# Editing a minibinder against a Mur ligase C-terminal domain

The target is a bacterial Mur ligase C-terminal domain-containing protein.

Target sequence: MVDYAHTADAVAASLRTLKPLTQGSLWVVFGAGGDRDAGKRSGMAAEAAKWADRVVLTSDNPRSEDPKKIMQEMAVGLPRGTAVQMVENRAEAIRMAVGSASAGDVVLVAGKGHEEFQEVAGEKIPFSDRREVERALAERGRK

Starting binder sequence: QGRLRIYAILFKKLEKVFKKIKKMRKILRKIFKKKFGKLSKEELEKLMEEVEEYFMKKLLKEEEKEVEVSEEEEEN

Structure prediction before any mutation:
Amino acid sequence: MVDYAHTADAVAASLRTLKPLTQGSLWVVFGAGGDRDAGKRSGMAAEAAKWADRVVLTSDNPRSEDPKKIMQEMAVGLPRGTAVQMVENRAEAIRMAVGSASAGDVVLVAGKGHEEFQEVAGEKIPFSDRREVERALAERGRK
Amino acid sequence: QGRLRIYAILFKKLEKVFKKIKKMRKILRKIFKKKFGKLSKEELEKLMEEVEEYFMKKLLKEEEKEVEVSEEEEEN
């Protein structure tokens, strides 16, 4: 089981390390798992918002839960005025962030890494963060 | 110049690195207290910032995808 208190601190630590290396905006794209400790969702977002300039909340493994509800529970932790976007479709979230980022920006897509599925309603649906990042970069480089 | 860097990182991998950092903090706190009787909170925190930076940079370098993006290279 993922310990979201440790996850929140780890995401924040990665963003803190990236922040001084970022000339433009530091983006984070992430979500929280469904059927997991919901009480820690707002803390994950709060910790990320300490360092990220742009927060994109999206789906991760919603499992038996509504991904919009999970994302709304995460958003509770965001300070007022946080530049946040709520994009349920994870592929769209990644493409929007990578496509919108400016020269000098850094984008962290947290949660899945090399995993190749999302868990939705008891099923593993094919999905890859890395493939979506590669696709978004290819689209960005096209005339 | 305009470089765009992307990191796609698994939560479990981030957690493993953070656990190493927290373990190092515990070890350093014990060593400093035993050796000096008292550890400056400021000095420990500065040291831990360096430890965190080291481990996190190492992870980030393994997971980095970097591309050049320049207004001069765009045709619009």

Every structure and binding outcome here is predicted, and none has been measured.

## Ile6Lys

Ile6Lys, in the binder's first strand, ranks far lower than the starting design. The isoleucine sits against a hydrophobic patch formed by target Val98, Val107, Val133 and Leu137, and with lysine the binder cannot be placed reliably. The likely problem is the cost of burying a charge among nonpolar side chains.

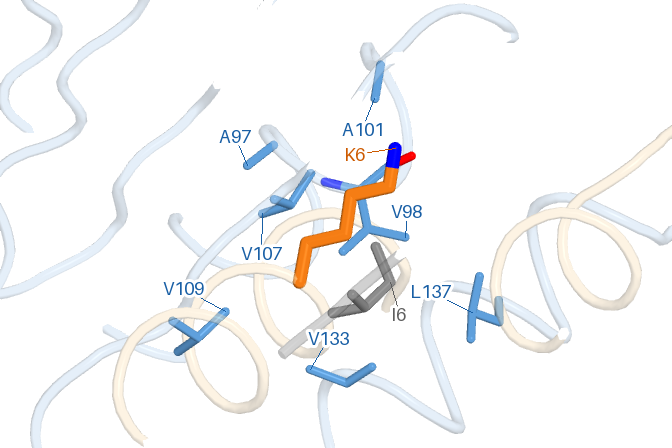
Ile6Lys is laid onto the earlier pose near target Val98, Val107, Val133 and Leu137, with the old side chain gray, the new one orange and target residues blue. Throughout, dashed lines are the polar contacts of just the one model drawn; only those that persist from model to model count as bonds in the text.

## Arg5Ile, Leu14Tyr and Val67Ile

Combining Arg5Ile, Leu14Tyr and Val67Ile gives a mutant predicted to bind far worse than the start. Binder Arg5, in the first strand, originally hydrogen bonds to the backbone of target Leu21 and rests against target Val106. Binder Leu14 only grazes the surface, and Val67, in the second strand, meets target Leu137. No trustworthy complex emerges, and the edits cannot be judged separately here.

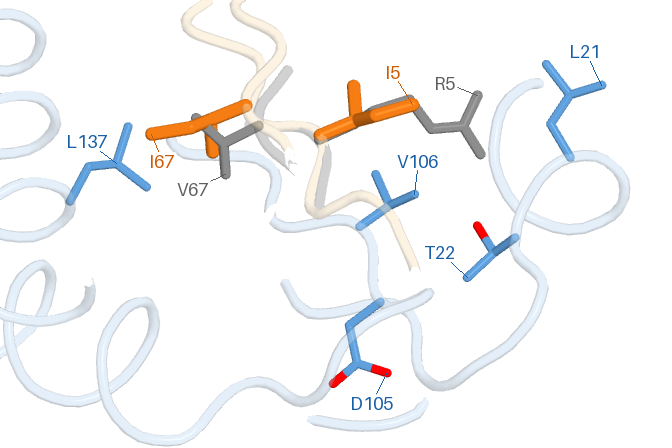
Arg5Ile and Val67Ile are shown with target Leu21, Val106 and Leu137.

## Leu14Tyr

On its own, Leu14Tyr ranks lower than the start. The leucine, in the binder's first helix, lightly brushes target Ala10, Val11, Ser14 and Ala110, whereas the mutant has no dependable binding geometry. Sparse contact need not mean spare room, and the ring may simply be too large.

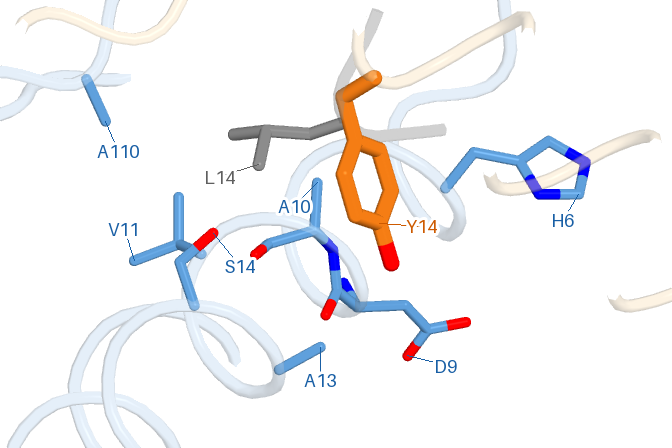
Leu14Tyr is shown near target Ala10, Val11, Ser14 and Ala110.

## Leu60Val

Leu60Val, in the binder's second helix, is predicted to bind far worse than the start. Leucine lies against Thr17 and Leu18 on a target helix, and the valine mutant finds no convincing placement. Valine's shorter reach and poorer fit to helical geometry could both contribute.

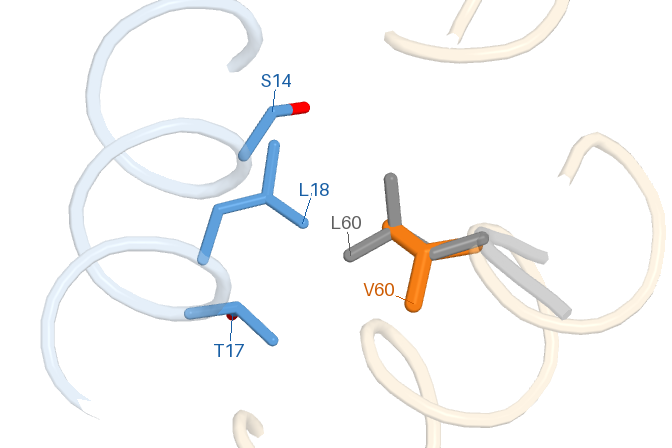
Leu60Val appears beside target Ser14, Thr17 and Leu18.

## Leu10Ser

With Leu10Ser, the binder ranks higher than the start, and this mutant becomes the current lead. At the end of the first strand, leucine touches target Lys112 and Glu115, while serine keeps only Lys112. Binder Lys65 also loses contact with target Leu137. The contacts do not explain the gain, though a small polar residue may suit this charged loop better.

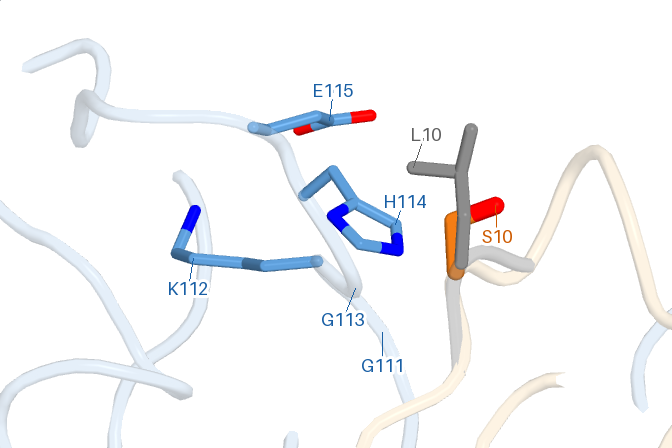
Leu10Ser is shown against the target loop from Gly111 to Glu115.

## Ser10Leu, Lys65His and Val69Ile

Ser10Leu, Lys65His and Val69Ile together rank far lower than the current lead. The restored leucine regains target Glu115. Binder positions 65 and 69, previously without steady partners, only skim target Glu134 and Arg140 respectively, and binder Lys22 loses target His6. Giving up serine probably accounts for some of the drop, but the share of the other edits is unknown.

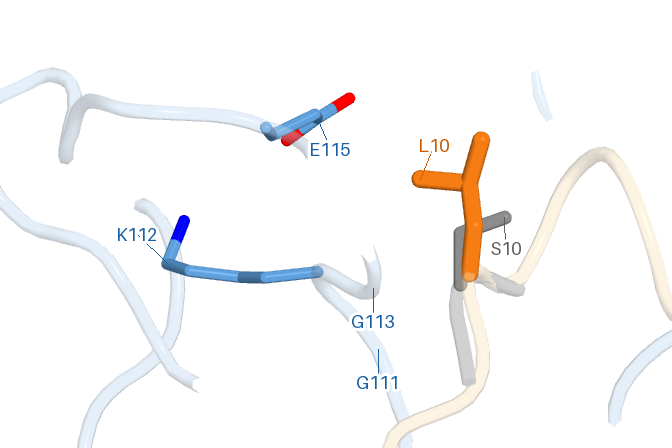
Ser10Leu is shown with target Lys112 and Glu115.

## Phe11Leu, Glu15Arg and Glu52Arg

The mutant carrying Phe11Leu, Glu15Arg and Glu52Arg is predicted to bind worse than the current lead. Phe11, at the start of the binder's first helix, fills a pocket lined by target Thr7, Val11, Phe30, Met44, Ala110 and Gly111. Leucine no longer reaches Val11, Phe30 or Met44 in that pocket.

Binder Arg15 preserves a hydrogen bond to target Thr7, but Arg52 puts a like charge beside target Arg16, where glutamate made a salt bridge. New salt bridges, from binder Lys12 to target Glu115 and binder Lys22 to target Asp3, apparently do not compensate.

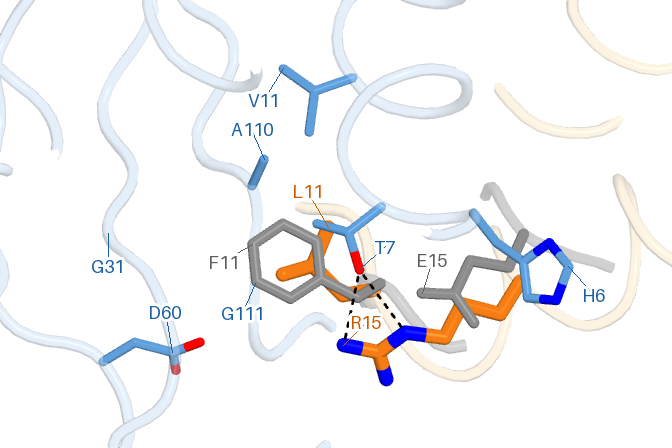
Phe11Leu and Glu15Arg appear among target His6, Thr7, Val11 and Ala110.

## Leu60Ala

Leu60Ala ranks lower than the current lead. Alanine gives up leucine's contacts with target Thr17 and Leu18 and makes no lasting ones of its own, while binder Lys19 loses target His6. Taken with the valine result, this suggests that position 60 needs enough length to reach the target helix.

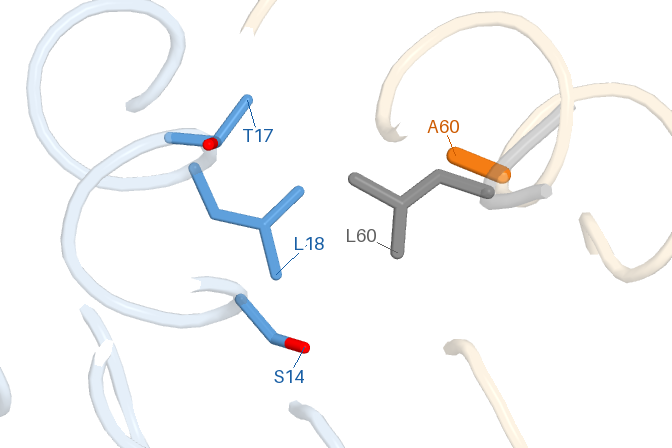
Leu60Ala is shown opposite target Ser14, Thr17 and Leu18.

## Arg5Met

With Arg5Met, predicted binding is far worse than for the current lead. Besides its bond to target Leu21, the arginine pairs through its backbone with target Asp105 and Val107. Methionine could in principle keep that pairing, but the mutant's placement is too uncertain to show what changes.

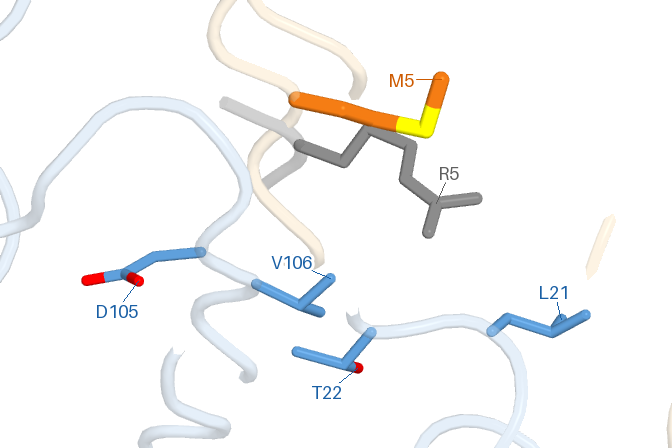
Arg5Met is overlaid on the earlier pose near target Leu21, Asp105 and Val106.

## Ile9Val, Phe11Gln and Glu71Lys

Ile9Val, Phe11Gln and Glu71Lys jointly rank lower than the current lead. Binder Val9 keeps the first strand's contacts at that position and adds target Ala110 and Gly113. Binder Gln11 loses target Thr7, Phe30 and Met44, and Lys71, in the third helix, drops faint contacts with target Ala103 and Arg140. Binder Glu15 also lets go of target Thr7. A polar amide in a largely nonpolar pocket is a plausible cause, although it is not isolated.

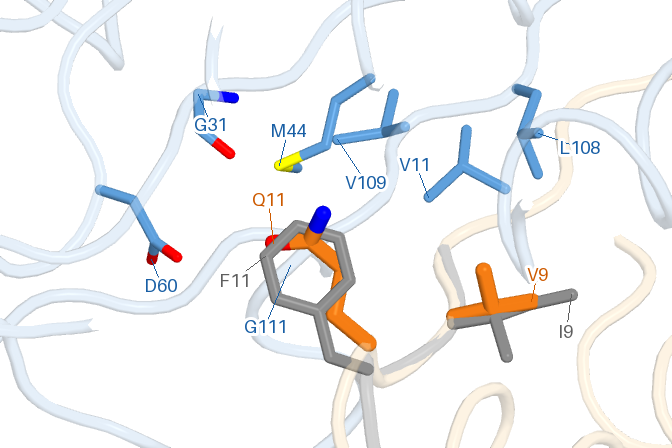
Phe11Gln and Ile9Val are shown with target Val11, Met44, Leu108 and Gly111.

## Arg5Phe

Arg5Phe ranks about level with the current lead and is not carried forward. Phenylalanine retains the backbone pairing with target Asp105 and Val107 while losing the contacts with target Leu21 and Val106. Neither arginine's charge nor its extra hydrogen bond therefore seems essential, and the contacts leave unexplained why phenylalanine is tolerated when methionine is not.

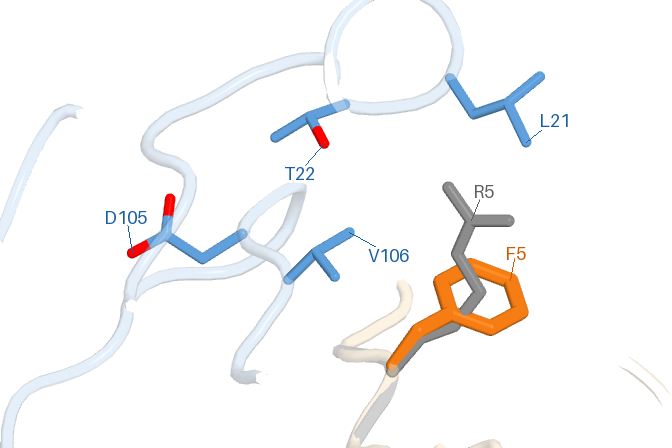
Arg5Phe appears beside target Leu21, Asp105 and Val106.

## Arg5Ala

Arg5Ala is predicted to bind far worse than the current lead. Alanine removes most of the side chain that lay against target Val106, and no reliable complex results. Size may matter, but methionine shows that length alone is insufficient. Perhaps the broad, flat groups of arginine and phenylalanine both suit this spot.

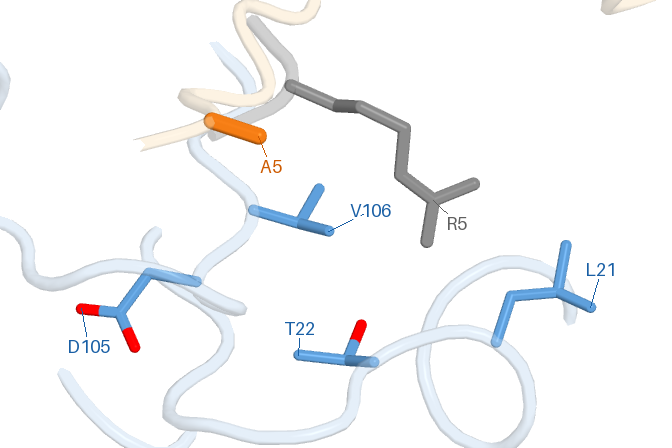
Arg5Ala is superposed on the earlier pose with target Leu21, Thr22 and Val106.

## Tyr7Val

Tyr7Val leaves predicted binding essentially unchanged, so the current lead keeps tyrosine. Both residues make backbone hydrogen bonds to target Val107 and Val109, but the side chain trades target Leu18 and Val106 for Leu108, which binder Ile9 stops touching. Binder Lys57, Leu60 and Lys65 pick up contacts elsewhere. Strand pairing probably matters more here than the ring.

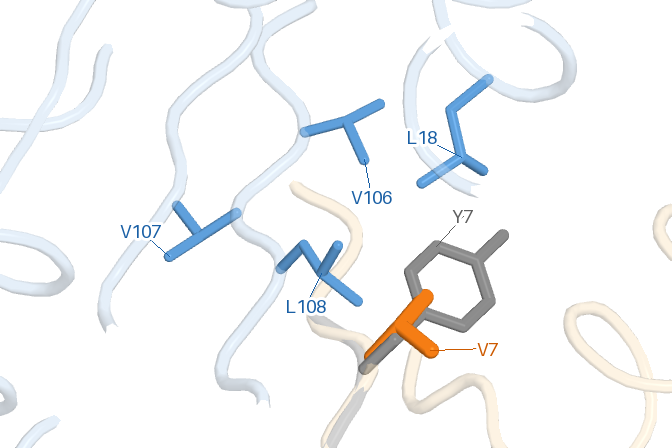
Tyr7Val is shown with target Leu18, Val106, Val107 and Leu108.

## Phe11Lys

The Phe11Lys mutant ranks lower than the current lead. Lysine holds the backbone bond to target Gly111, touches target Tyr4 and forms a salt bridge with target Asp60, but it abandons most of the pocket, including Phe30 and Met44. Leucine and glutamine lose those same target residues, which suggests that filling the pocket is worth more than the new charge pair.

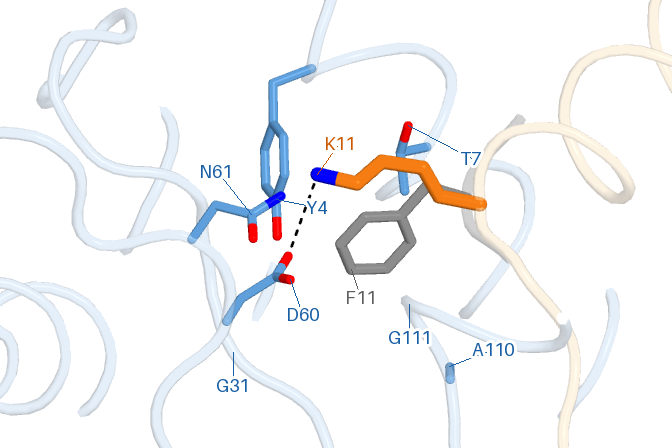
Phe11Lys is shown near target Tyr4, Thr7, Asp60 and Gly111.

## Val69Leu

Val69Leu is predicted to bind better, and it joins Leu10Ser in the current lead. In the loop after the binder's second strand, valine has no consistent partner, whereas leucine reaches target Ala103 and Arg140. Binder Lys65 regains target Leu137, though binder Leu4 loses target Arg140. The extra length plausibly helps seat this loop.

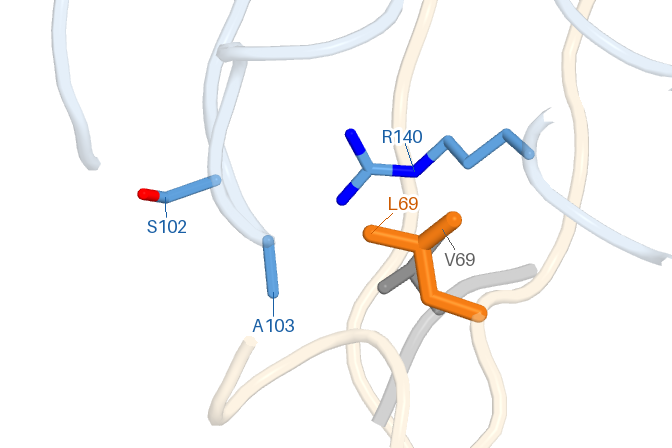
Val69Leu appears next to target Ser102, Ala103 and Arg140.

## Lys22Asn

Lys22Asn makes no clear difference to the ranking and is not kept. From the binder's first helix, lysine leans on target His6 and hydrogen bonds to it, while asparagine hardly reaches it. That interaction appears to contribute little.

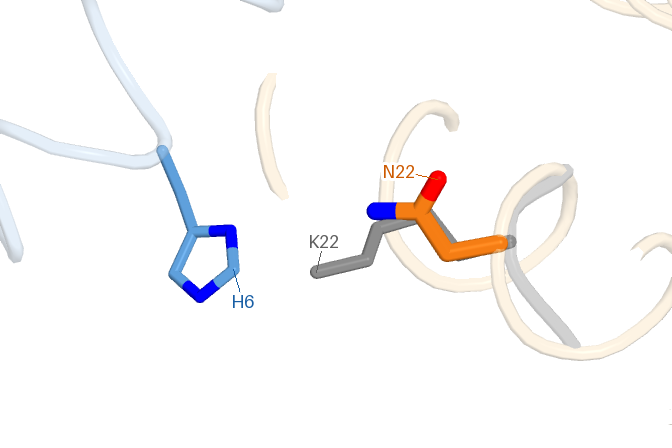
Lys22Asn is shown beside target His6.

## Glu52Met

Glu52Met is predicted to bind about as well as the current lead, which retains glutamate. This second-helix position stays against target Ala13 but loses its salt bridge to target Arg16, and binder Leu14 gains contact with target Val11. The bridge seems dispensable, as exposed charge pairs often are, although that does not make a like charge harmless.

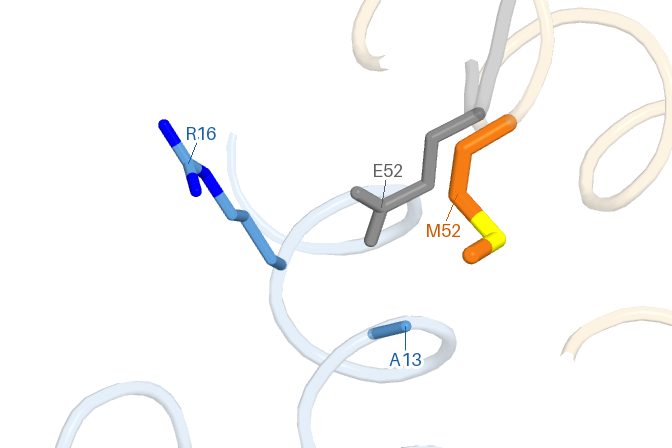
Glu52Met is shown with target Ala13 and Arg16.

## Ile9Val, Phe18Tyr and Glu74Lys

Together, Ile9Val, Phe18Tyr and Glu74Lys rank higher than the current lead, and all are kept. Binder Val9 maintains backbone bonds to target Val109 and Gly111 but loses target Leu108. Tyr18, in the binder's first helix, covers target Asp9, Ala10 and Ala13 just as phenylalanine does. In the third helix, Lys74 has less contact with target Ala103 than glutamate had, while neighbouring Glu73 gains a salt bridge to target Arg140. Binder Leu60 loses target Thr17. The new bridge may help, but no single edit can take the credit.

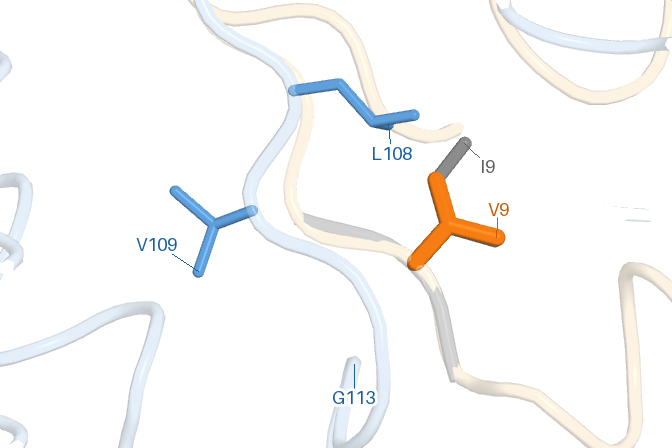
Ile9Val is shown with target Leu108, Val109 and Gly113.

## The resulting design

The best design carries Ile9Val, Leu10Ser, Phe18Tyr, Val69Leu and Glu74Lys. It ranks far higher than the start, and its interface is predicted with confidence.

Final binder sequence: QGRLRIYAVSFKKLEKVYKKIKKMRKILRKIFKKKFGKLSKEELEKLMEEVEEYFMKKLLKEEEKEVELSEEEKEN

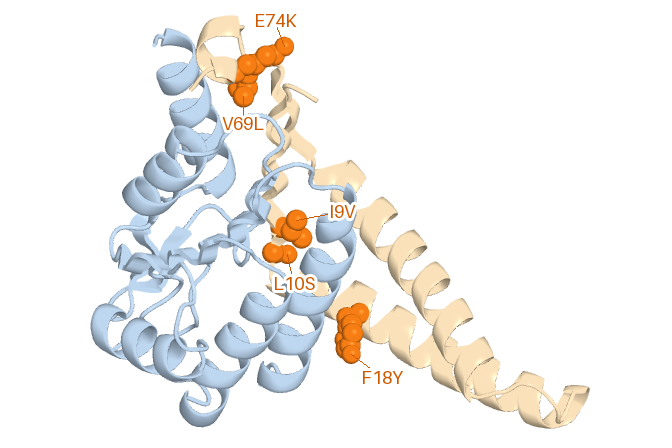
The whole final complex is shown with the target pale blue, the binder pale orange and side chains that differ from the start as orange spheres.

## What this target wants from a binder

The predictions favor a binder strand, roughly positions 3 to 10, whose backbone pairs along the target stretch from Gly104 to Gly111, supported by hydrophobic anchors. Binder Ile6 covers the patch around target Val98 and Val133, binder Phe11 reaches target Phe30 and Met44, and binder Leu60 meets target Leu18. An aromatic ring at binder position 18 and methionine at 56 lie along the target helix around Ala13.

At the edges, the predictions prefer serine to leucine at binder position 10 and leucine to valine at 69. Position 5 accepts arginine or phenylalanine. There is also room for valine at 7, asparagine at 22 and methionine at 52, each tried singly, while Val9, Tyr18 and Lys74 are supported only as a set.

The changes to avoid in the binder, as modelled, are lysine at 6, methionine or alanine at 5, tyrosine at 14, a shorter side chain at 60, and replacements for Phe11 that leave its hydrophobic pocket unfilled.